Target, the STAS-like domain-containing protein of Aliarcobacter skirrowii: MKIDIKEVIQRPQATVRTDGVKVYEAIEKLLDNKEKVEVDFSKITMVVSSFLNAAIGKLYGKYDEQFINENVKMIGLCEDDMELLNDIVIPNAKSFFENQNRIEKIEKNILGE

Starting binder, a nanobody: QVQLVESGGGSVQAGGSLRLSCAASGVTDRIRAMGWFRQAPGKQREFVAAIFVRSGRAYYADSVKGRFTITRDNAKNTMYLQMDSLKPEDTAVYYCNAIVMITETEREVYWGQGTQVTVSS

Folding the sequences together gives this model.
Amino acid sequence: MKIDIKEVIQRPQATVRTDGVKVYEAIEKLLDNKEKVEVDFSKITMVVSSFLNAAIGKLYGKYDEQFINENVKMIGLCEDDMELLNDIVIPNAKSFFENQNRIEKIEKNILGE
Amino acid sequence: QVQLVESGGGSVQAGGSLRLSCAASGVTDRIRAMGWFRQAPGKQREFVAAIFVRSGRAYYADSVKGRFTITRDNAKNTMYLQMDSLKPEDTAVYYCNAIVMITETEREVYWGQGTQVTVSS
């Protein structure tokens, strides 16, 4: 199933965090319905980190990396934006959510069992 | 392994400037990118800025664009954040991080301990 980002956010600039949340919600709906997702940036003229964090990075808080790799594909990003996504946005998102899991485990241990 | 040490935090009045430093040590030749995040009390950690080590290409959160400048001295393995026109809403603990290429497909993220920035009105 293809998500046309310009159709979701109604503008060619992917620069607003709340628009990123709309894209996340569209991806989430398809993934929860067991569909593979192709996220299409080809009509987007500008992409910034706040959008990518909200749209793509947030997936790493709900789905594991292997599942995302098998079910979500990004198309239409230029080389610089693909580098931003793969080498900044995704690693930081994974680290952020892994840290939250560690904090929750520490809190359970302090409470004792 | 990469160790990160932030410095340069402190207190300043609104409109003032601070320069944060993040010195990297250890196995630093595989660092792909470095960045700054901040966390104010009761809020989630938020992205501030990032820089690719080789190209020098930089990215900024909208809230700091035009006021903050990220740079890197590759010879010293040190990243800087020049913070100008500071506002009370910039008050936070600032964390640096580094994204290290482990393999072609695997990255690891290292974090500093954080440095406090306080901007009073």

The site is a helical surface of the target, with an acidic patch (E79, D80, E83, D87) beside nonpolar L84, I88 and P91, and with S49, S50, N92, S95 and F96 also taking part. Numbering is sequential along each chain, not by an antibody scheme. All structures and effects of sequence changes here come from prediction, not measurement. Each trial alters the binder and is compared with the reference, the best design so far.

Problem 1. The binder's R32, in CDR1, forms salt bridges with target E83 and D87. How does R32H fare?

Solution. It ranks far lower, with no reliable binding mode predicted. Histidine is shorter and mostly uncharged, so it probably cannot replace arginine against these carboxylates.

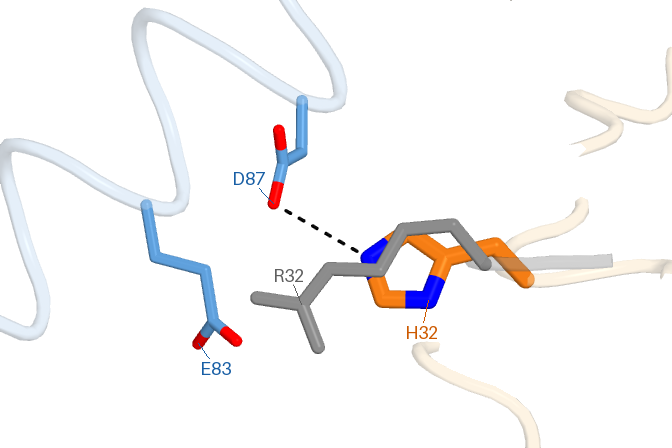
R32H near target E83 and D87, with the old side chain gray, the new one orange and target residues blue. Throughout, dashed lines are the polar contacts of just the one model drawn; the description keeps to bonds found in a majority of the models.

Problem 2. Binder A33 touches target I88, while R107 in CDR3 pairs with target D87 and rests against P91. What does A33G/R107Y do?

Solution. The ranking falls steeply, and the complex becomes uncertain. Losing either alanine's methyl group or arginine's charge could be responsible.

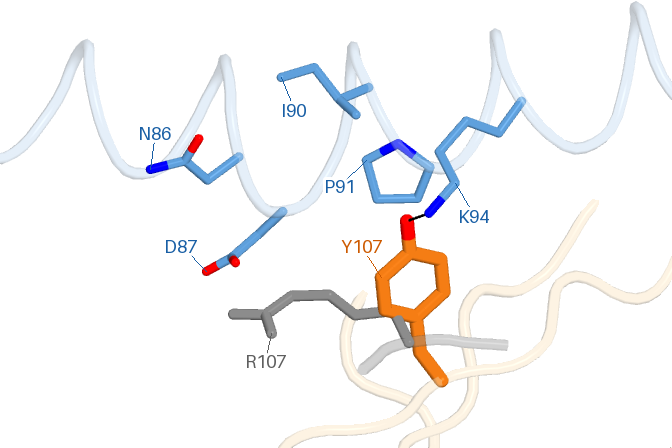
R107Y with target D87, P91 and neighbors.

Problem 3. R32L/V109T changes the binder's partner for target E83 and D87, along with a CDR3 valine lying against target P91 and S95. Where does it rank?

Solution. Far lower, without a dependable docking. Leucine cannot form salt bridges, which may suffice to explain this, so threonine's effect is unknown.

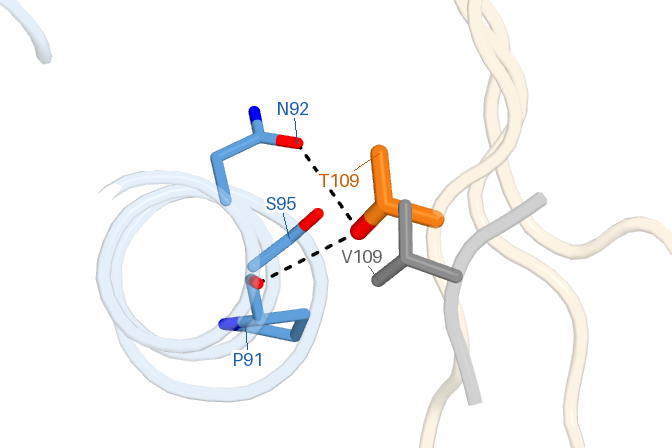
V109T beside target P91, N92 and S95.

Problem 4. In CDR2, F52 lies against target E83, L84, D87 and I88, and in CDR3, I99 meets target P91. What follows from F52Y/I99L?

Solution. Conservative as it looks, the pair ranks much lower and cannot be placed with confidence. The added hydroxyl may crowd the helix, or leucine's different branching may fit P91 poorly.

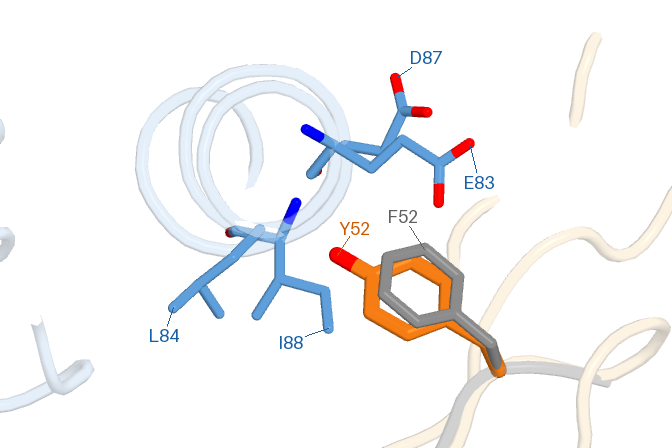
F52Y, overlaid on the reference's pose, with target E83, L84, D87 and I88.

Problem 5. How does F52W alone fare against that same stretch of the target, E83 to I88?

Solution. It too ranks far lower, leaving no trustworthy pose. Tryptophan's double ring is probably too bulky for the space.

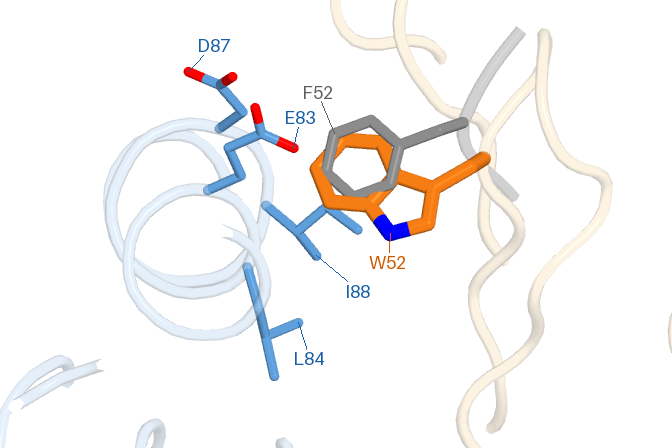
F52W among target E83, L84, D87 and I88.

Problem 6. F52H/E106R replaces the same phenylalanine and a CDR3 glutamate that has no steady target contact. What happens?

Solution. This design ranks higher and becomes the reference. H52 touches target E83 and D87 and hydrogen-bonds to D87, while R106 makes no steady contact. Binder Q44 now meets target F96 and binder Y59 reaches I88, but R32 loses its bridge to E83 and binder F47 leaves S49. A compact polar ring may suit the acidic patch, and so may the added positive charge; neither substitution is isolated.

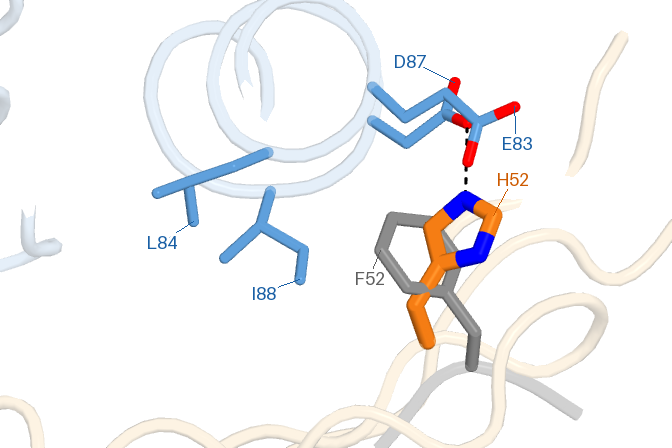
F52H with target E83, L84, D87 and I88.

Problem 7. The binder's R30, in CDR1, has no lasting contact with the target. Does R30G matter?

Solution. Yes, it ranks lower. G30 makes no steady contact either; elsewhere, binder D62 gains a hydrogen bond to target S50 and R107 slips off P91. The contacts offer no clear explanation, though lost positive charge or a looser loop might contribute.

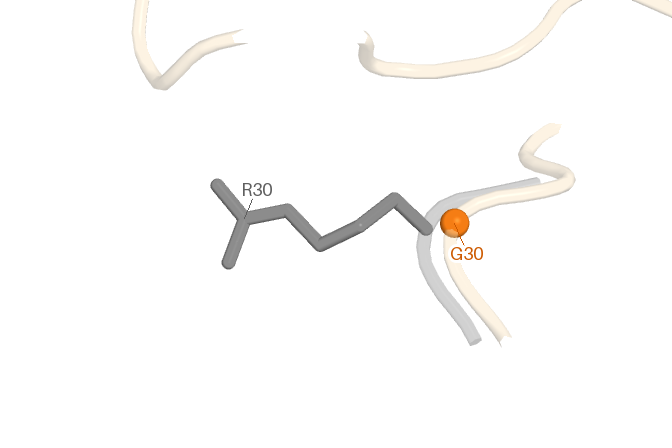
R30G, with no target residue close enough to be drawn.

Problem 8. With H52 and R106 in place, binder R32 salt-bridges only to target D87. How does R32H rank here?

Solution. Far lower again, with no credible complex. Even in this setting, the position seems to need a long, positive side chain.

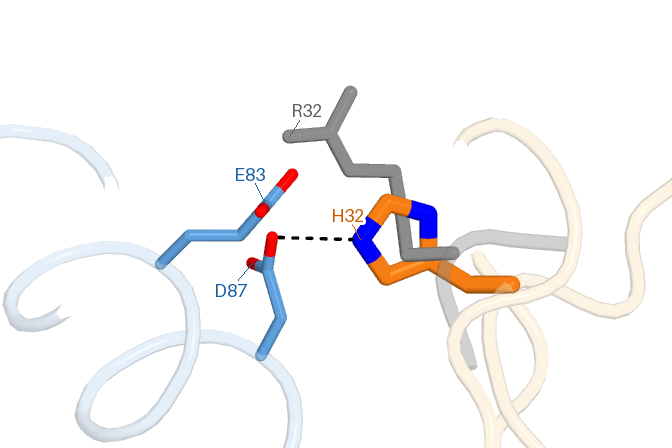
R32H alongside target E83 and D87.

Problem 9. Binder H52 touches target E83 and hydrogen-bonds to D87, and R57 in CDR2 forms a salt bridge with target D80. What is the effect of H52R/R57W?

Solution. A large drop in rank, and the binder's placement is unresolved. Arginine may be too long for position 52, and tryptophan cannot pair ionically with D80. Either could account for it.

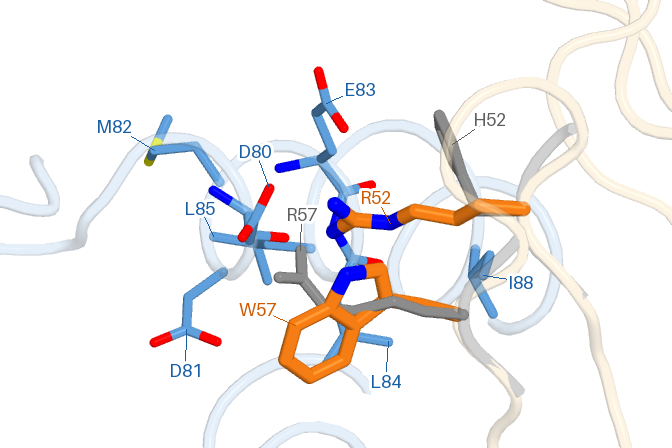
H52R/R57W, superimposed on the reference's pose, with target D80 through L85 and I88.

Problem 10. Binder Y59, in CDR2, covers target L84 and I88, and V109 sits against target P91 and S95. Where does Y59N/V109G land?

Solution. It ranks far below the reference and yields no reliable pose. Both substitutions remove nonpolar surface, a plausible cause that cannot be assigned to just one.

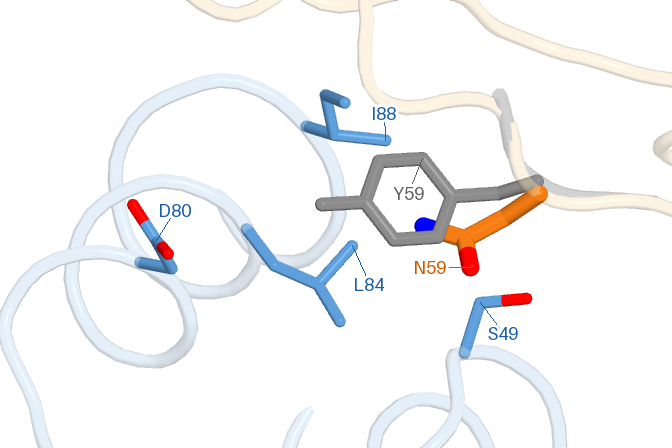
Y59N, laid onto the reference's pose, near target S49, D80, L84 and I88.

Problem 11. R54I/Y59T changes a CDR2 arginine with no steady contact and the tyrosine over target L84 and I88. What results?

Solution. The variant ranks much lower, its docking uncertain. Threonine is probably too short to cover that pair, although removing a positive charge near the acidic patch may also count.

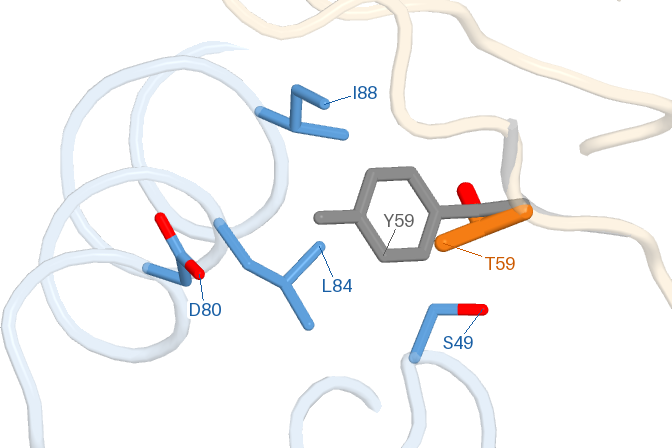
Y59T, overlaid on the reference's pose, with target S49, D80, L84 and I88.

Problem 12. What does V109P alone do to the binder valine that touches target P91 and S95?

Solution. It ranks far lower. P109 keeps the contact with S95 but loses P91, and binder N97 no longer hydrogen-bonds to target N92. Proline constrains the backbone and lacks an amide hydrogen, so it may distort this end of CDR3.

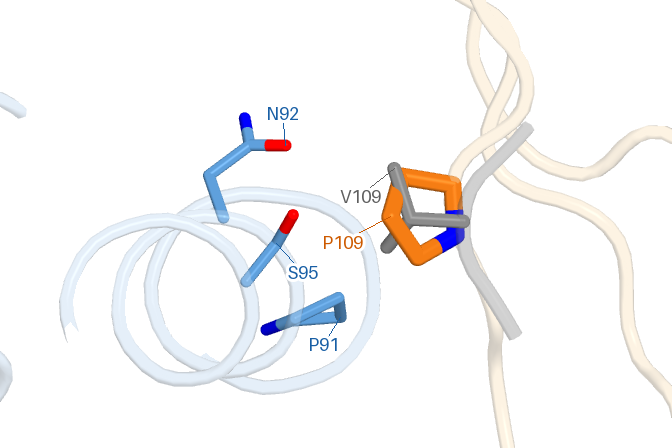
V109P next to target P91, N92 and S95.

Problem 13. Binder R32 and R57 form salt bridges with target D87 and D80, respectively. How does R32K/R57K compare?

Solution. It ranks higher and is carried forward as the reference. K57 keeps the bridge to D80, K32 touches D87 without one, and binder R54 now contacts target E83. Lysine preserves the charge and much of the reach, which probably makes it acceptable, but the contacts do not clearly explain the gain.

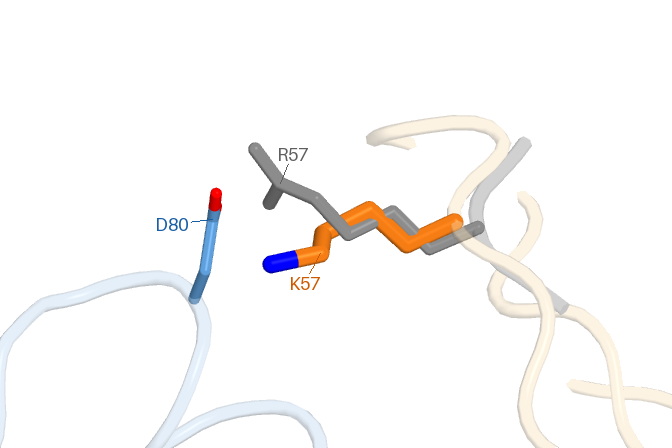
R57K beside target D80.

Problem 14. Y59K puts a lysine where the binder's tyrosine lies over target L84 and I88. What is the outcome?

Solution. The rank drops sharply, and no convincing pose emerges. This single substitution, together with the earlier asparagine and threonine variants, suggests that the nonpolar pair needs a broad ring over it.

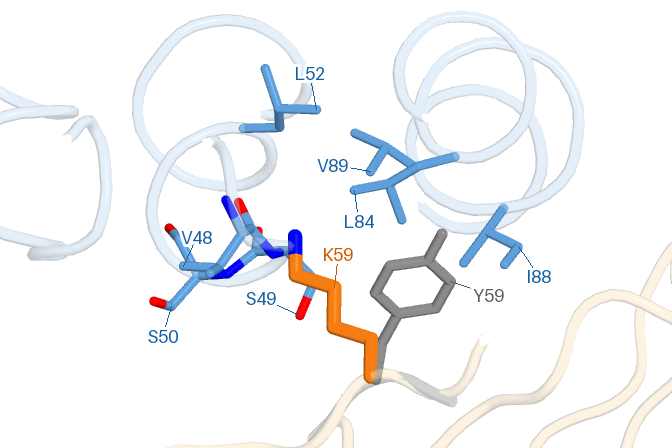
Y59K, superimposed on the reference's pose, with target L84, I88 and surrounding residues including S49 and S50.

Problem 15. The binder's M101, in CDR3, makes no steady contact with the target. Does M101R change anything?

Solution. It ranks higher, giving a new reference. R101 has no steady contact either, so direct interactions do not explain the result. Longer-range attraction to the acidic site is one possibility.

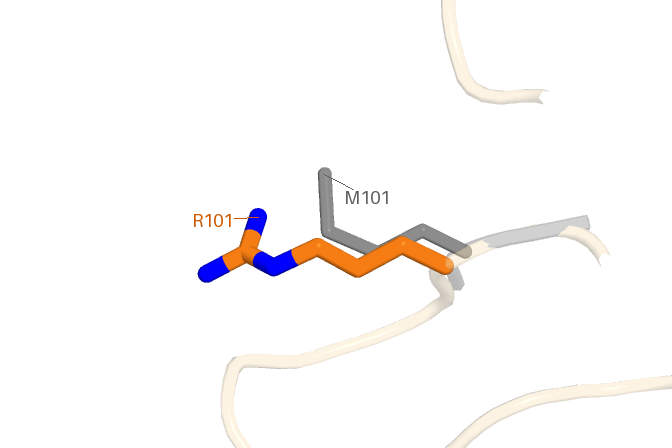
M101R, with no target residue near enough to be drawn.

Problem 16. Binder K32 touches target D87. What does K32R, restoring the original residue, do?

Solution. The two rank about level, and the reference keeps K32. R32 regains salt bridges with target E83 and D87 to no evident benefit, suggesting that charge and reach matter more than the exact pairing. It also hints that R57K supplied the gain in trial 13, though that was never tried alone.

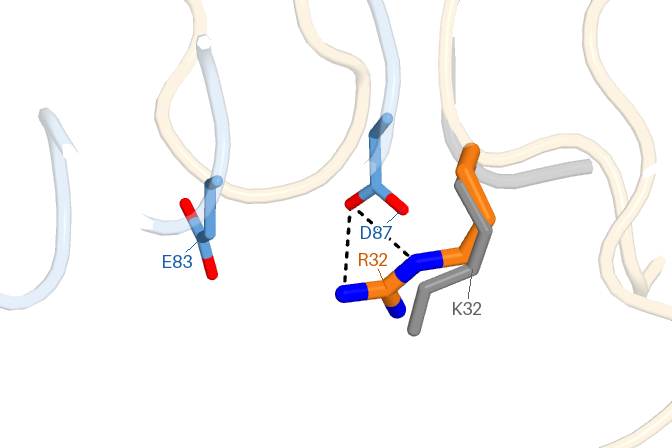
K32R with target E83 and D87.

The best design overall carries R32K/F52H/R57K/M101R/E106R and ranks far higher than the start, with a confidently predicted interface. Its sequence is: QVQLVESGGGSVQAGGSLRLSCAASGVTDRIKAMGWFRQAPGKQREFVAAIHVRSGKAYYADSVKGRFTITRDNAKNTMYLQMDSLKPEDTAVYYCNAIVRITETRREVYWGQGTQVTVSS

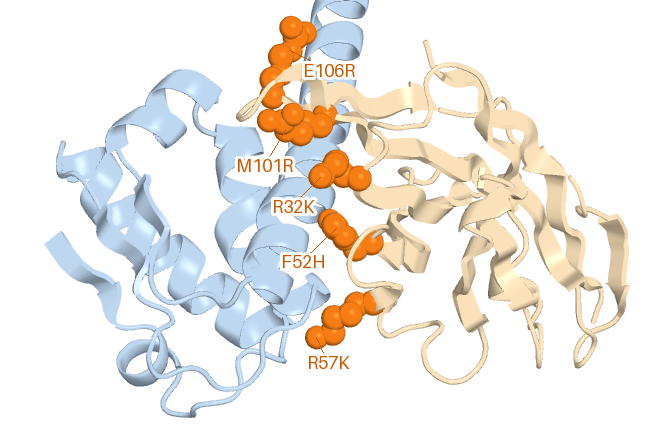
The final complex, with the target pale blue, the binder pale orange and the side chains that differ from the start as orange spheres.

The predictions favor a binder that meets the target's acidic patch with positive side chains. That means lysine or arginine at 32 beside D87 and at 57 opposite D80, with R107 pairing with D87 and R54, in the final model, bridging to E79, D80 and E83. Positive charge also seems helpful at binder positions 30, 101 and perhaps 106, without steady contact. Position 52 suits a compact ring, with histidine adding a hydrogen bond to target D87.

On the rest of the site, the favored design keeps Y59 over target L84 and I88, small A33 and A50 against I88, and nonpolar I99 and V109 against P91. Binder N97 and W111 hydrogen-bond to target N92 and S95, while framework F37 and Q44 touch N92 and F96; these four binder residues and A50 were never varied. The predictions argue against histidine at 32, glycine at 30, tryptophan at 52, lysine at 59 and proline at 109. Less certainly, since the evidence comes from paired substitutions, they discourage small residues at 59 and removing the charge at 54, 57 or 107.